# Substitutions in a nanobody aimed at a single-stranded DNA-binding protein

The target is a single-stranded DNA-binding protein from Peptoniphilus. The site spans a short helix and the neighbouring strands and loops, and the binder is a 124-residue nanobody. Every structure and outcome here is a computer prediction, with no experimental check.

Target sequence: MNKVFLNGNLCKEPELHYTTTGKAICQVSIAVRATEDRSDFILLKAWTKTAELLCQYCNKGDKITVEGRLTSEKYQKDGKDAYISYVTIDKLAFGFKPKGGNNEN

Starting nanobody: QVQLQESGGGLEQAGDSLRLSCAASGLPLSTANMGWFRQAPGKEREFVAYILGVNGKTYYTNSVKGRFTISRDNAKNTVYLQMNSLKPEDTAVYYCARTPVDIYDDSDDYNMYWGQGTQVTVSS

Here is the predicted structure of the unmutated complex.
Amino acid sequence: MNKVFLNGNLCKEPELHYTTTGKAICQVSIAVRATEDRSDFILLKAWTKTAELLCQYCNKGDKITVEGRLTSEKYQKDGKDAYISYVTIDKLAFGFKPKGGNNEN
Amino acid sequence: QVQLQESGGGLEQAGDSLRLSCAASGLPLSTANMGWFRQAPGKEREFVAYILGVNGKTYYTNSVKGRFTISRDNAKNTVYLQMNSLKPEDTAVYYCARTPVDIYDDSDDYNMYWGQGTQVTVSS
């Protein structure tokens, strides 16, 4: 079993991209409170409808709840193997928006 | 049922401008996320630009940022791609594409609807 549940605030404005086959993708980090003085910054990846939902309804700083799975990918960095871990989102829930910033919505 | 009709393709010279149109029927534009993809000869289809129906946010592939602008006219149920400073590398068939705005439910139904495409050719 590989399940992750996170509640926290989006670190940046979600940006939508599409693969060559037309699948939506979005990557963004979530800030999750670890202690009174520290947050953990966890990379999220969303696909297809979850990616579009994230970009449709969420802005930088918005509080969200994520259900997903931990994913690890190997890639090349300076000719060496490197690894990046992130949470692949399975489900989203939205909290109340924080006050301030852009009020256009 | 959703139908997408592209228009505005043609032959241009490098540095020229061209505007593509995509008229959507069957549902209001406010219920759709829409955009443009392109496929050059011998290459895979690639994302160009997208606009979200709910919030109007726009997204562009890096190679067109600053040159292309996506916009919409809800009264005409139409999405536009303004292409400025055209380059020979922009030569492709351009496809209009659409997904539903409200895909929030638990259904697995994620459908991307495609137009038939319009040819854009840019000569040097």
């Amino acid at each position: 079993m590989n399940k992750v549940f996170l509640n926290g605030n989006l670190c940046k404005e979600p940006e939508l991209h599409y693969t060559t086959t037309g699948k939506a993708i979005c990557q963004v980090s979530i800030a999750v409170r670890a202690t009174e003085d520290r947050s953990d910054f966890i990379l999220l990846k969303a696909w297809t409808k979850t990616a579009e939902l994230l970009c449709q309804y969420c802005n930088k700083g918005d509080k969200i709840t994520v259900e997903g799975r931990l994913t690890s990918e190997k890639y090349q960095k300076d000719g060496k193997d490197a690894y990046i871990s992130y949470v692949t989102i399975d489900k989203l829930a939205f909290g109340f928006k924080p006050k301030g910033g852009n009020n256009e919505n | 049922q959703v139908q997408l009709q592209e228009s505005g393709g043609g032959l241009e010279q490098a540095g020229d401008s061209l505007r593509l149109s995509c008229a959507a029927s069957g549902l209001p534009l406010s219920t759709a996320n829409m955009g443009w993809f392109r496929q050059a000869p011998g290459k895979e289809r690639e994302f160009v630009a997208y606009i979200l129906g709910v919030n109007g946010k726009t997204y562009y592939t890096n190679s067109v940022k600053g040159r292309f602008t996506i916009s919409r006219d809800n009264a005409k149920n139409t999405v536009y791609l303004q292409m400025n400073s055209l380059k020979p590398e922009d030569t492709a068939v351009y496809y209009c594409a659409r997904t539903p705005v409200d895909i929030y439910d638990d259904s697995d139904d994620y459908n991307m609807y495609w137009g038939q495409g319009t040819q854009v050719t840019v000569s040097s």

Numbering runs sequentially along each chain, not by an antibody scheme. Initially, the nanobody's CDR2 and CDR3 meet the target helix from Lys49 to Tyr57, while its framework covers target Tyr18 and Thr20. All substitutions are in the nanobody, and each step is compared with the baseline, the best design so far.

## 1. Leu52→Ile

Leu52→Ile is predicted to impair binding. In CDR2, the leucine rests against target Cys55 and Gln56, whereas the isoleucine variant cannot be placed reliably. The two are equally hydrophobic, so the problem is probably shape: isoleucine branches closer to the backbone.

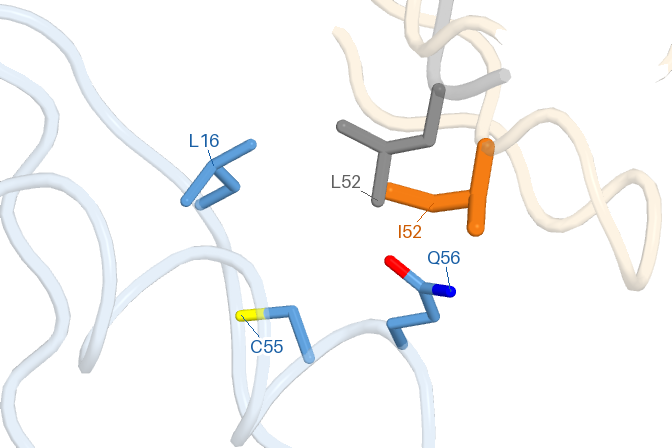
Leu52→Ile beside target Leu16, Cys55 and Gln56, with the old side chain gray, the new one orange and target residues blue. Dashes in these pictures mark polar contacts in a single prediction; the discussion ignores those that don't recur across predictions.

## 2. Tyr50→Gln

Predicted binding is impaired by Tyr50→Gln. This CDR2 tyrosine lies against target Tyr18, and without it no dependable binding mode emerges. A flexible, polar glutamine is likely a poor replacement for a broad ring next to another aromatic.

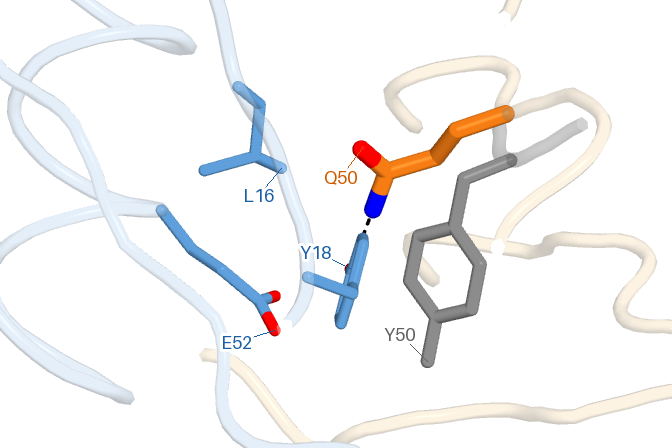
Tyr50→Gln with target Leu16, Tyr18 and Glu52.

## 3. Pro100→Lys

Pro100→Lys, in CDR3, is predicted to improve binding. The proline only grazes target Glu52, and the lysine has no lasting partner. However, the adjacent Val101 now settles against target Lys49, Glu52 and Leu53, while the binder's Asn55 stops packing against target Gln56. Removing proline's backbone constraint may let the loop sit better. Lys100 joins the baseline.

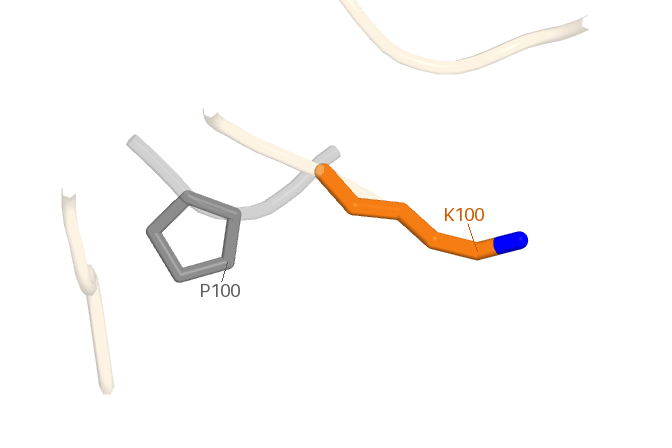
Pro100→Lys, with no target residue close enough to draw.

## 4. Thr99→Val

With Thr99→Val, the prediction is impaired binding. This CDR3 threonine both hydrogen-bonds to target Glu52 and packs against it. Valine has nearly the same shape but no hydroxyl, and hardly reaches the glutamate.

The binder's Tyr50 picks up a hydrogen bond to target Glu52 and contact with Leu16, and its Val54 leans on target Tyr57, but these apparently do not compensate.

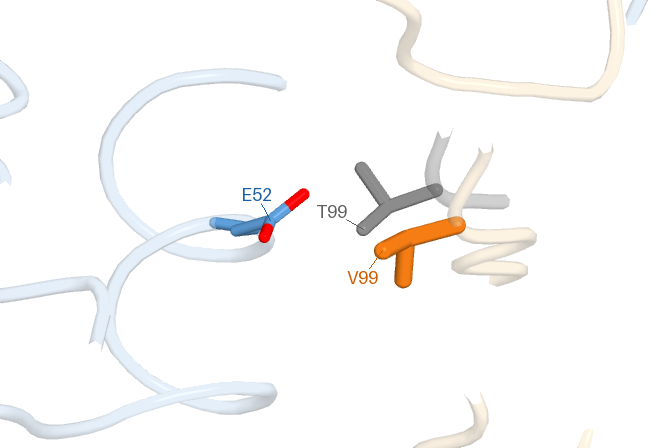
Thr99→Val next to target Glu52.

## 5. Thr99→Val + Val101→Gly + Ser107→Asp

Thr99→Val + Val101→Gly + Ser107→Asp is predicted to impair binding severely. No credible complex forms. Besides losing the Thr99 hydroxyl, CDR3 gives up the side chain covering target Lys49, Glu52 and Leu53, and gains a charge where its backbone bonds to Lys49. The drop exceeds that of Thr99→Val alone, but the other two substitutions cannot be separated.

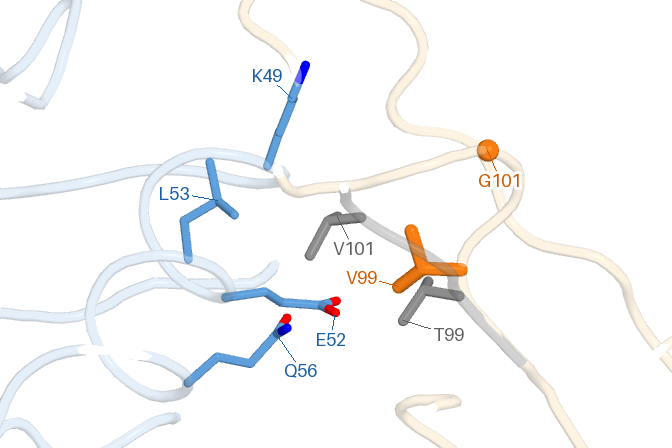
Val101→Gly and Thr99→Val, laid onto the earlier design's pose, with target Lys49, Glu52, Leu53 and Gln56.

## 6. Val54→Leu

Val54→Leu leaves predicted binding essentially unchanged. The CDR2 valine only brushes target Gln56 and Tyr57, and the longer leucine makes fuller contact with both. That extra contact brings no evident benefit, so the baseline keeps valine.

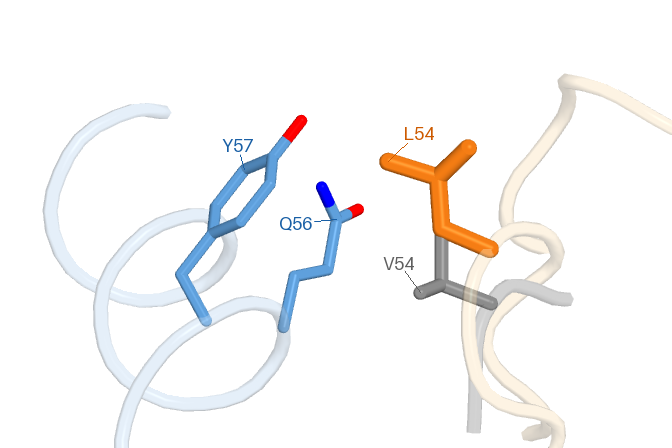
Val54→Leu beside target Gln56 and Tyr57.

## 7. Asn33→Leu + Leu52→Lys + Tyr59→Leu

A large impairment of binding is predicted for Asn33→Leu + Leu52→Lys + Tyr59→Leu. The variant has no trustworthy placement. In the baseline, CDR1's Asn33 hydrogen-bonds to target Glu52 and Gln56, which a leucine side chain cannot do. Lysine brings a charge to the contact with target Cys55 and Gln56, and CDR2 loses the ring lying over target Glu15 and Leu16. Any of these could be responsible.

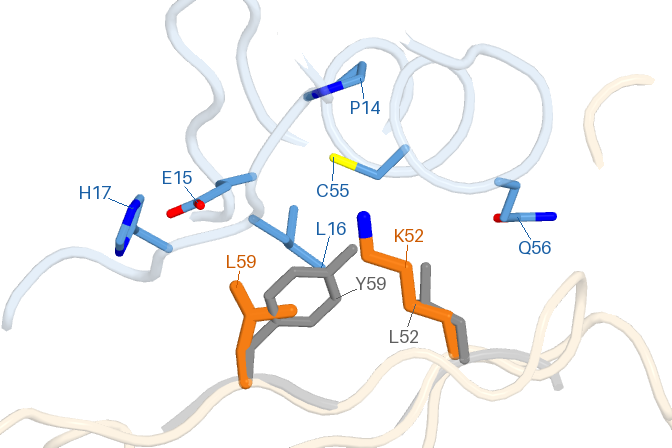
Leu52→Lys and Tyr59→Leu, laid onto the earlier design's pose, near target Glu15, Leu16, Cys55 and Gln56.

## 8. Asn55→Ser + Val101→Tyr + Asp105→Ser

Asn55→Ser + Val101→Tyr + Asp105→Ser is predicted to improve binding greatly. In CDR2, Asn55 bonds to the backbone of target Cys55 and Gln56. The smaller serine instead nestles against Gln56, hydrogen-bonding through both backbone and side chain.

In CDR3, Tyr101 keeps valine's contacts with target Lys49, Glu52 and Leu53 and adds a hydrogen bond to Glu52, which suits a surface that is both greasy and charged. Ser105 preserves the aspartate's backbone bond to target Lys49.

Elsewhere, the binder's Phe47 reaches target His17 and its Leu52 reaches target Leu16, though its Ile103 leaves target Tyr57. No single substitution can be credited, and all three enter the baseline.

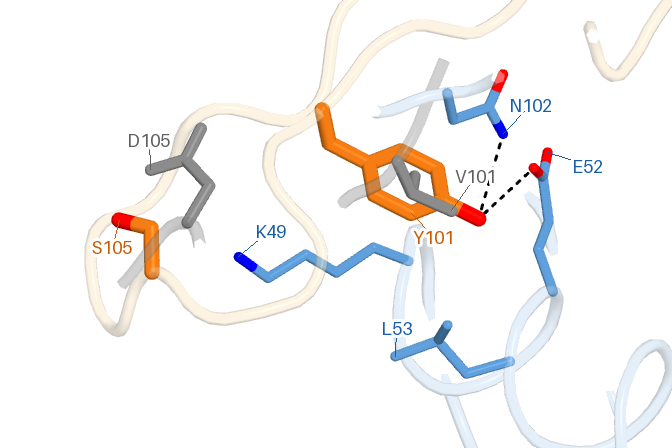
Val101→Tyr and Asp105→Ser, with the old binder laid onto the new pose, near target Lys49, Glu52, Leu53 and Asn102.

## 9. Tyr104→Asp

Tyr104→Asp is expected to impair binding sharply. The CDR3 tyrosine lies against target Lys97 and Pro98, near the C-terminus, and the aspartate variant finds no convincing pose. An acid might seem a good partner for lysine, but this spot appears to favor a ring spread over the proline and the lysine's hydrocarbon stem.

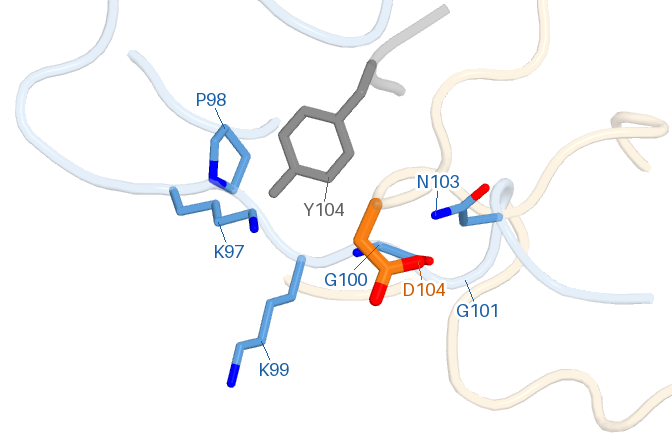
Tyr104→Asp, laid onto the earlier design's pose, near target Lys97, Pro98 and Lys99.

## 10. Thr99→Ser

For Thr99→Ser, predicted binding is greatly impaired. Serine keeps the hydrogen bond to target Glu52 but no longer packs against it. The binder also loses contacts from Phe47 to target His17, from Tyr101 to target Leu53, and from Tyr110 to the backbone of target Ala24. Taken with step 4, this suggests that threonine's methyl matters as well as its hydroxyl.

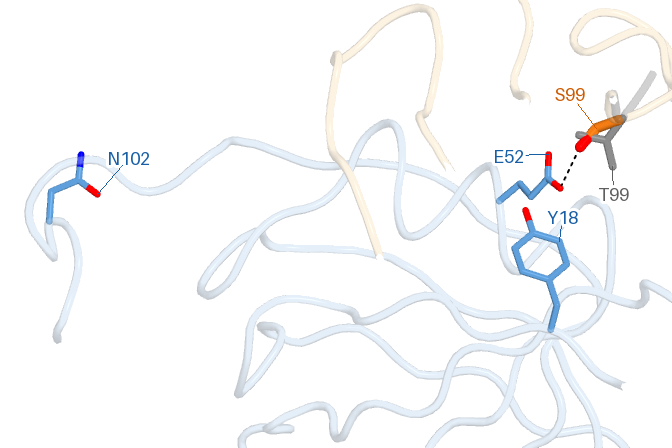
Thr99→Ser with target Tyr18, Glu52 and Asn102.

## 11. Val54→Leu + Thr99→Ser + Tyr104→Asp

The combination Val54→Leu + Thr99→Ser + Tyr104→Asp is predicted to impair binding heavily. The nanobody shifts on the target. Leu54 retains valine's contacts with target Gln56 and adds Tyr57, but Ser99 keeps only its hydrogen bond to target Glu52, and Asp104 has no stable partner. Contacts with target Leu16, His17 and Ala24 disappear too. Ser99 and Asp104 are each damaging alone, so this says little about Leu54.

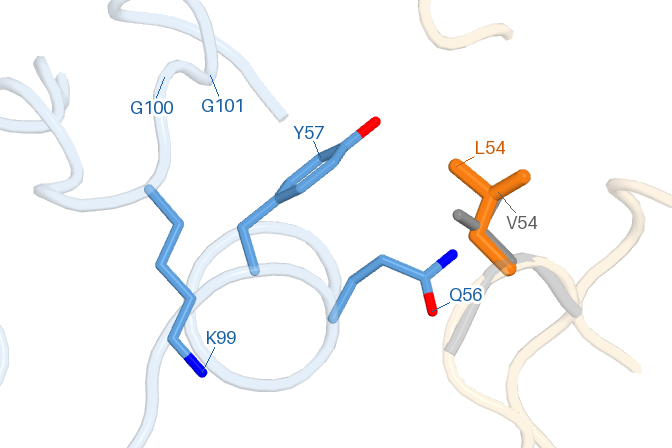
Val54→Leu in the triple variant, near target Gln56, Tyr57 and Lys99.

## 12. Val54→Leu

On the current baseline, Val54→Leu alone is predicted to impair binding badly. Valine here sits against target Gln56 and bonds to it through its own backbone, while leucine leaves the complex unresolved. In step 6, where the same substitution is neutral, valine's contact is only marginal. The closer fit since step 8 may leave less room for a longer side chain.

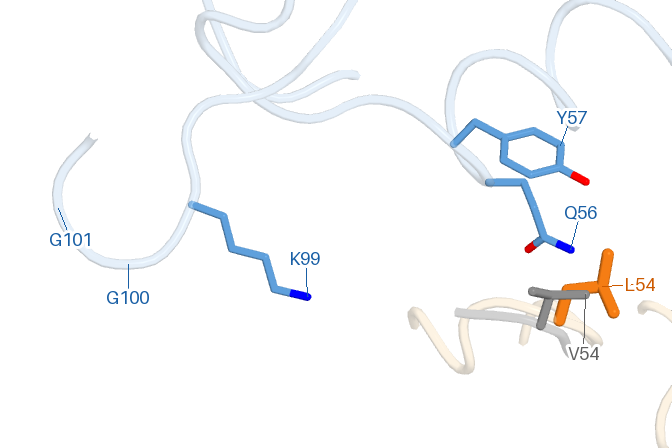
Val54→Leu alone, near target Gln56, Tyr57 and Lys99.

## 13. Pro28→Thr + Val54→Leu + Thr99→Ser

Binding is predicted to be much impaired with Pro28→Thr + Val54→Leu + Thr99→Ser. The nanobody's position becomes uncertain. Pro28, in CDR1, has no persistent target contact to lose. The other two substitutions alter the residues facing target Gln56 and Glu52, and each is costly alone, so the effect of Thr28 remains unknown.

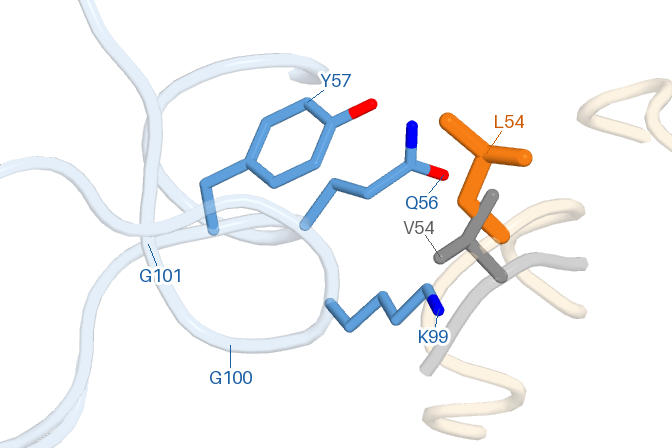
Val54→Leu in this variant, with target Gln56, Tyr57 and Lys99.

## 14. Asn111→Gln

Asn111→Gln is predicted to improve binding. Neither amide holds a steady contact with the target, so the contacts do not explain the gain. An indirect effect is possible, since the flanking CDR3 residues, Tyr110 and Met112, both touch the target. Gln111 is carried into the baseline.

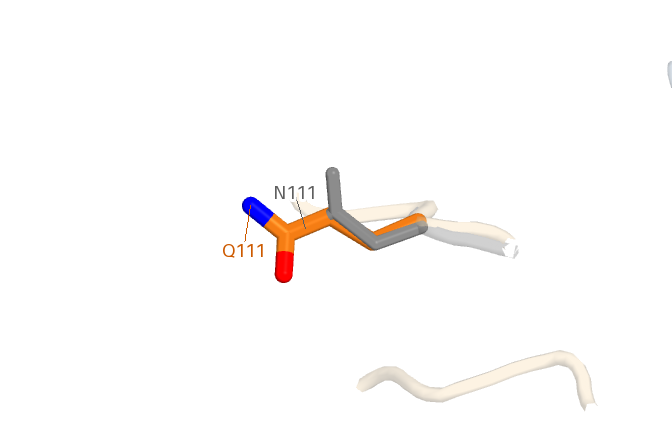
Asn111→Gln, with no target residue near enough to show.

## 15. Ser55→Tyr + Thr99→Asp + Tyr104→Gln

Ser55→Tyr + Thr99→Asp + Tyr104→Gln is predicted to impair binding drastically. No reliable arrangement is found. A bulky ring replaces the serine fitted against target Gln56, and an acid now faces target Glu52, where repulsion is likely. Glutamine removes the tyrosine that covers target Lys97 and Pro98 and bonds to the Pro98 backbone. Their individual costs cannot be told apart.

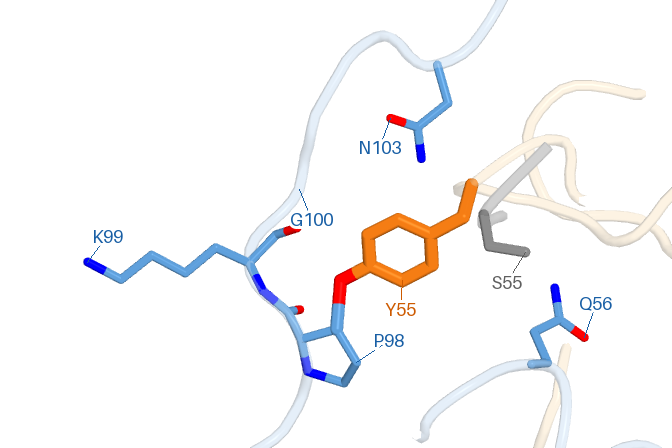
Ser55→Tyr near target Gln56, Pro98 and Lys99.

## 16. Thr99→Ile

The prediction for Thr99→Ile is strongly impaired binding. Isoleucine packs against target Glu52 and makes a backbone bond to target Asn105, but loses the hydrogen bond to the glutamate. As in step 4, the binder's Tyr50 takes up a bond to Glu52, while other contacts with target Leu16, Thr20 and Gly22 are lost. Packing alone seems no more sufficient here than a hydroxyl alone.

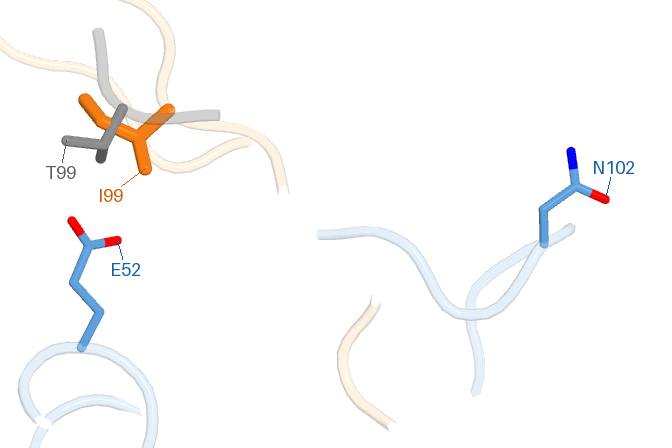
Thr99→Ile beside target Glu52 and Asn102.

## What this target wants from a binder

The best design is the step 14 baseline, carrying Asn55→Ser + Pro100→Lys + Val101→Tyr + Asp105→Ser + Asn111→Gln. Its interface is modelled with confidence, and it is predicted to bind far better than the starting nanobody.

Final nanobody: QVQLQESGGGLEQAGDSLRLSCAASGLPLSTANMGWFRQAPGKEREFVAYILGVSGKTYYTNSVKGRFTISRDNAKNTVYLQMNSLKPEDTAVYYCARTKYDIYSDSDDYQMYWGQGTQVTVSS

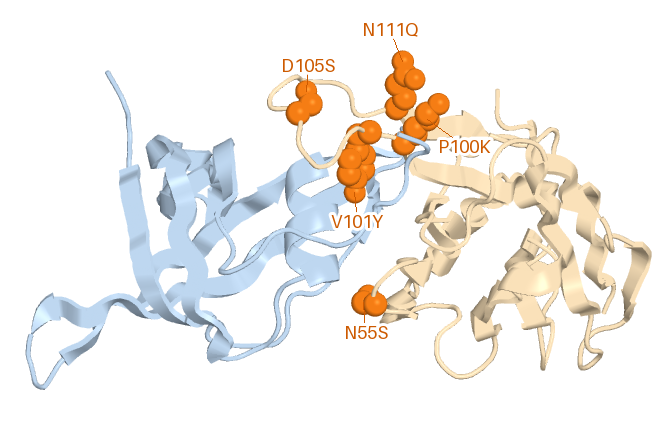
The whole final complex, with the target pale blue, the binder pale orange and side chains that differ from the start as orange spheres.

The predictions favor hydrogen bonding combined with close packing along the target helix. Target Glu52 is met by the binder's Asn33, Thr99 and Tyr101, and threonine outperforms valine, serine and isoleucine at 99. Around target Gln56, the preferred binder residues are leucine at 52 and compact side chains at 54 and 55, although Ser55, like Tyr101, is supported only in combination.

On either side of the helix, the models favor aromatic rings: the binder's Tyr50 against target Tyr18, and its Tyr104 against target Lys97 and Pro98. Modelled salt bridges also link binder Lys57, Lys100, Asp106 and Asp109 to target Glu13, Glu104, Lys91 and Lys49 respectively, though their individual value is not established.

The predictions argue against trading those rings for smaller polar residues, moving the branch point at binder position 52, lengthening 54 once CDR2 fits closely, or giving up either the hydroxyl or the methyl of Thr99.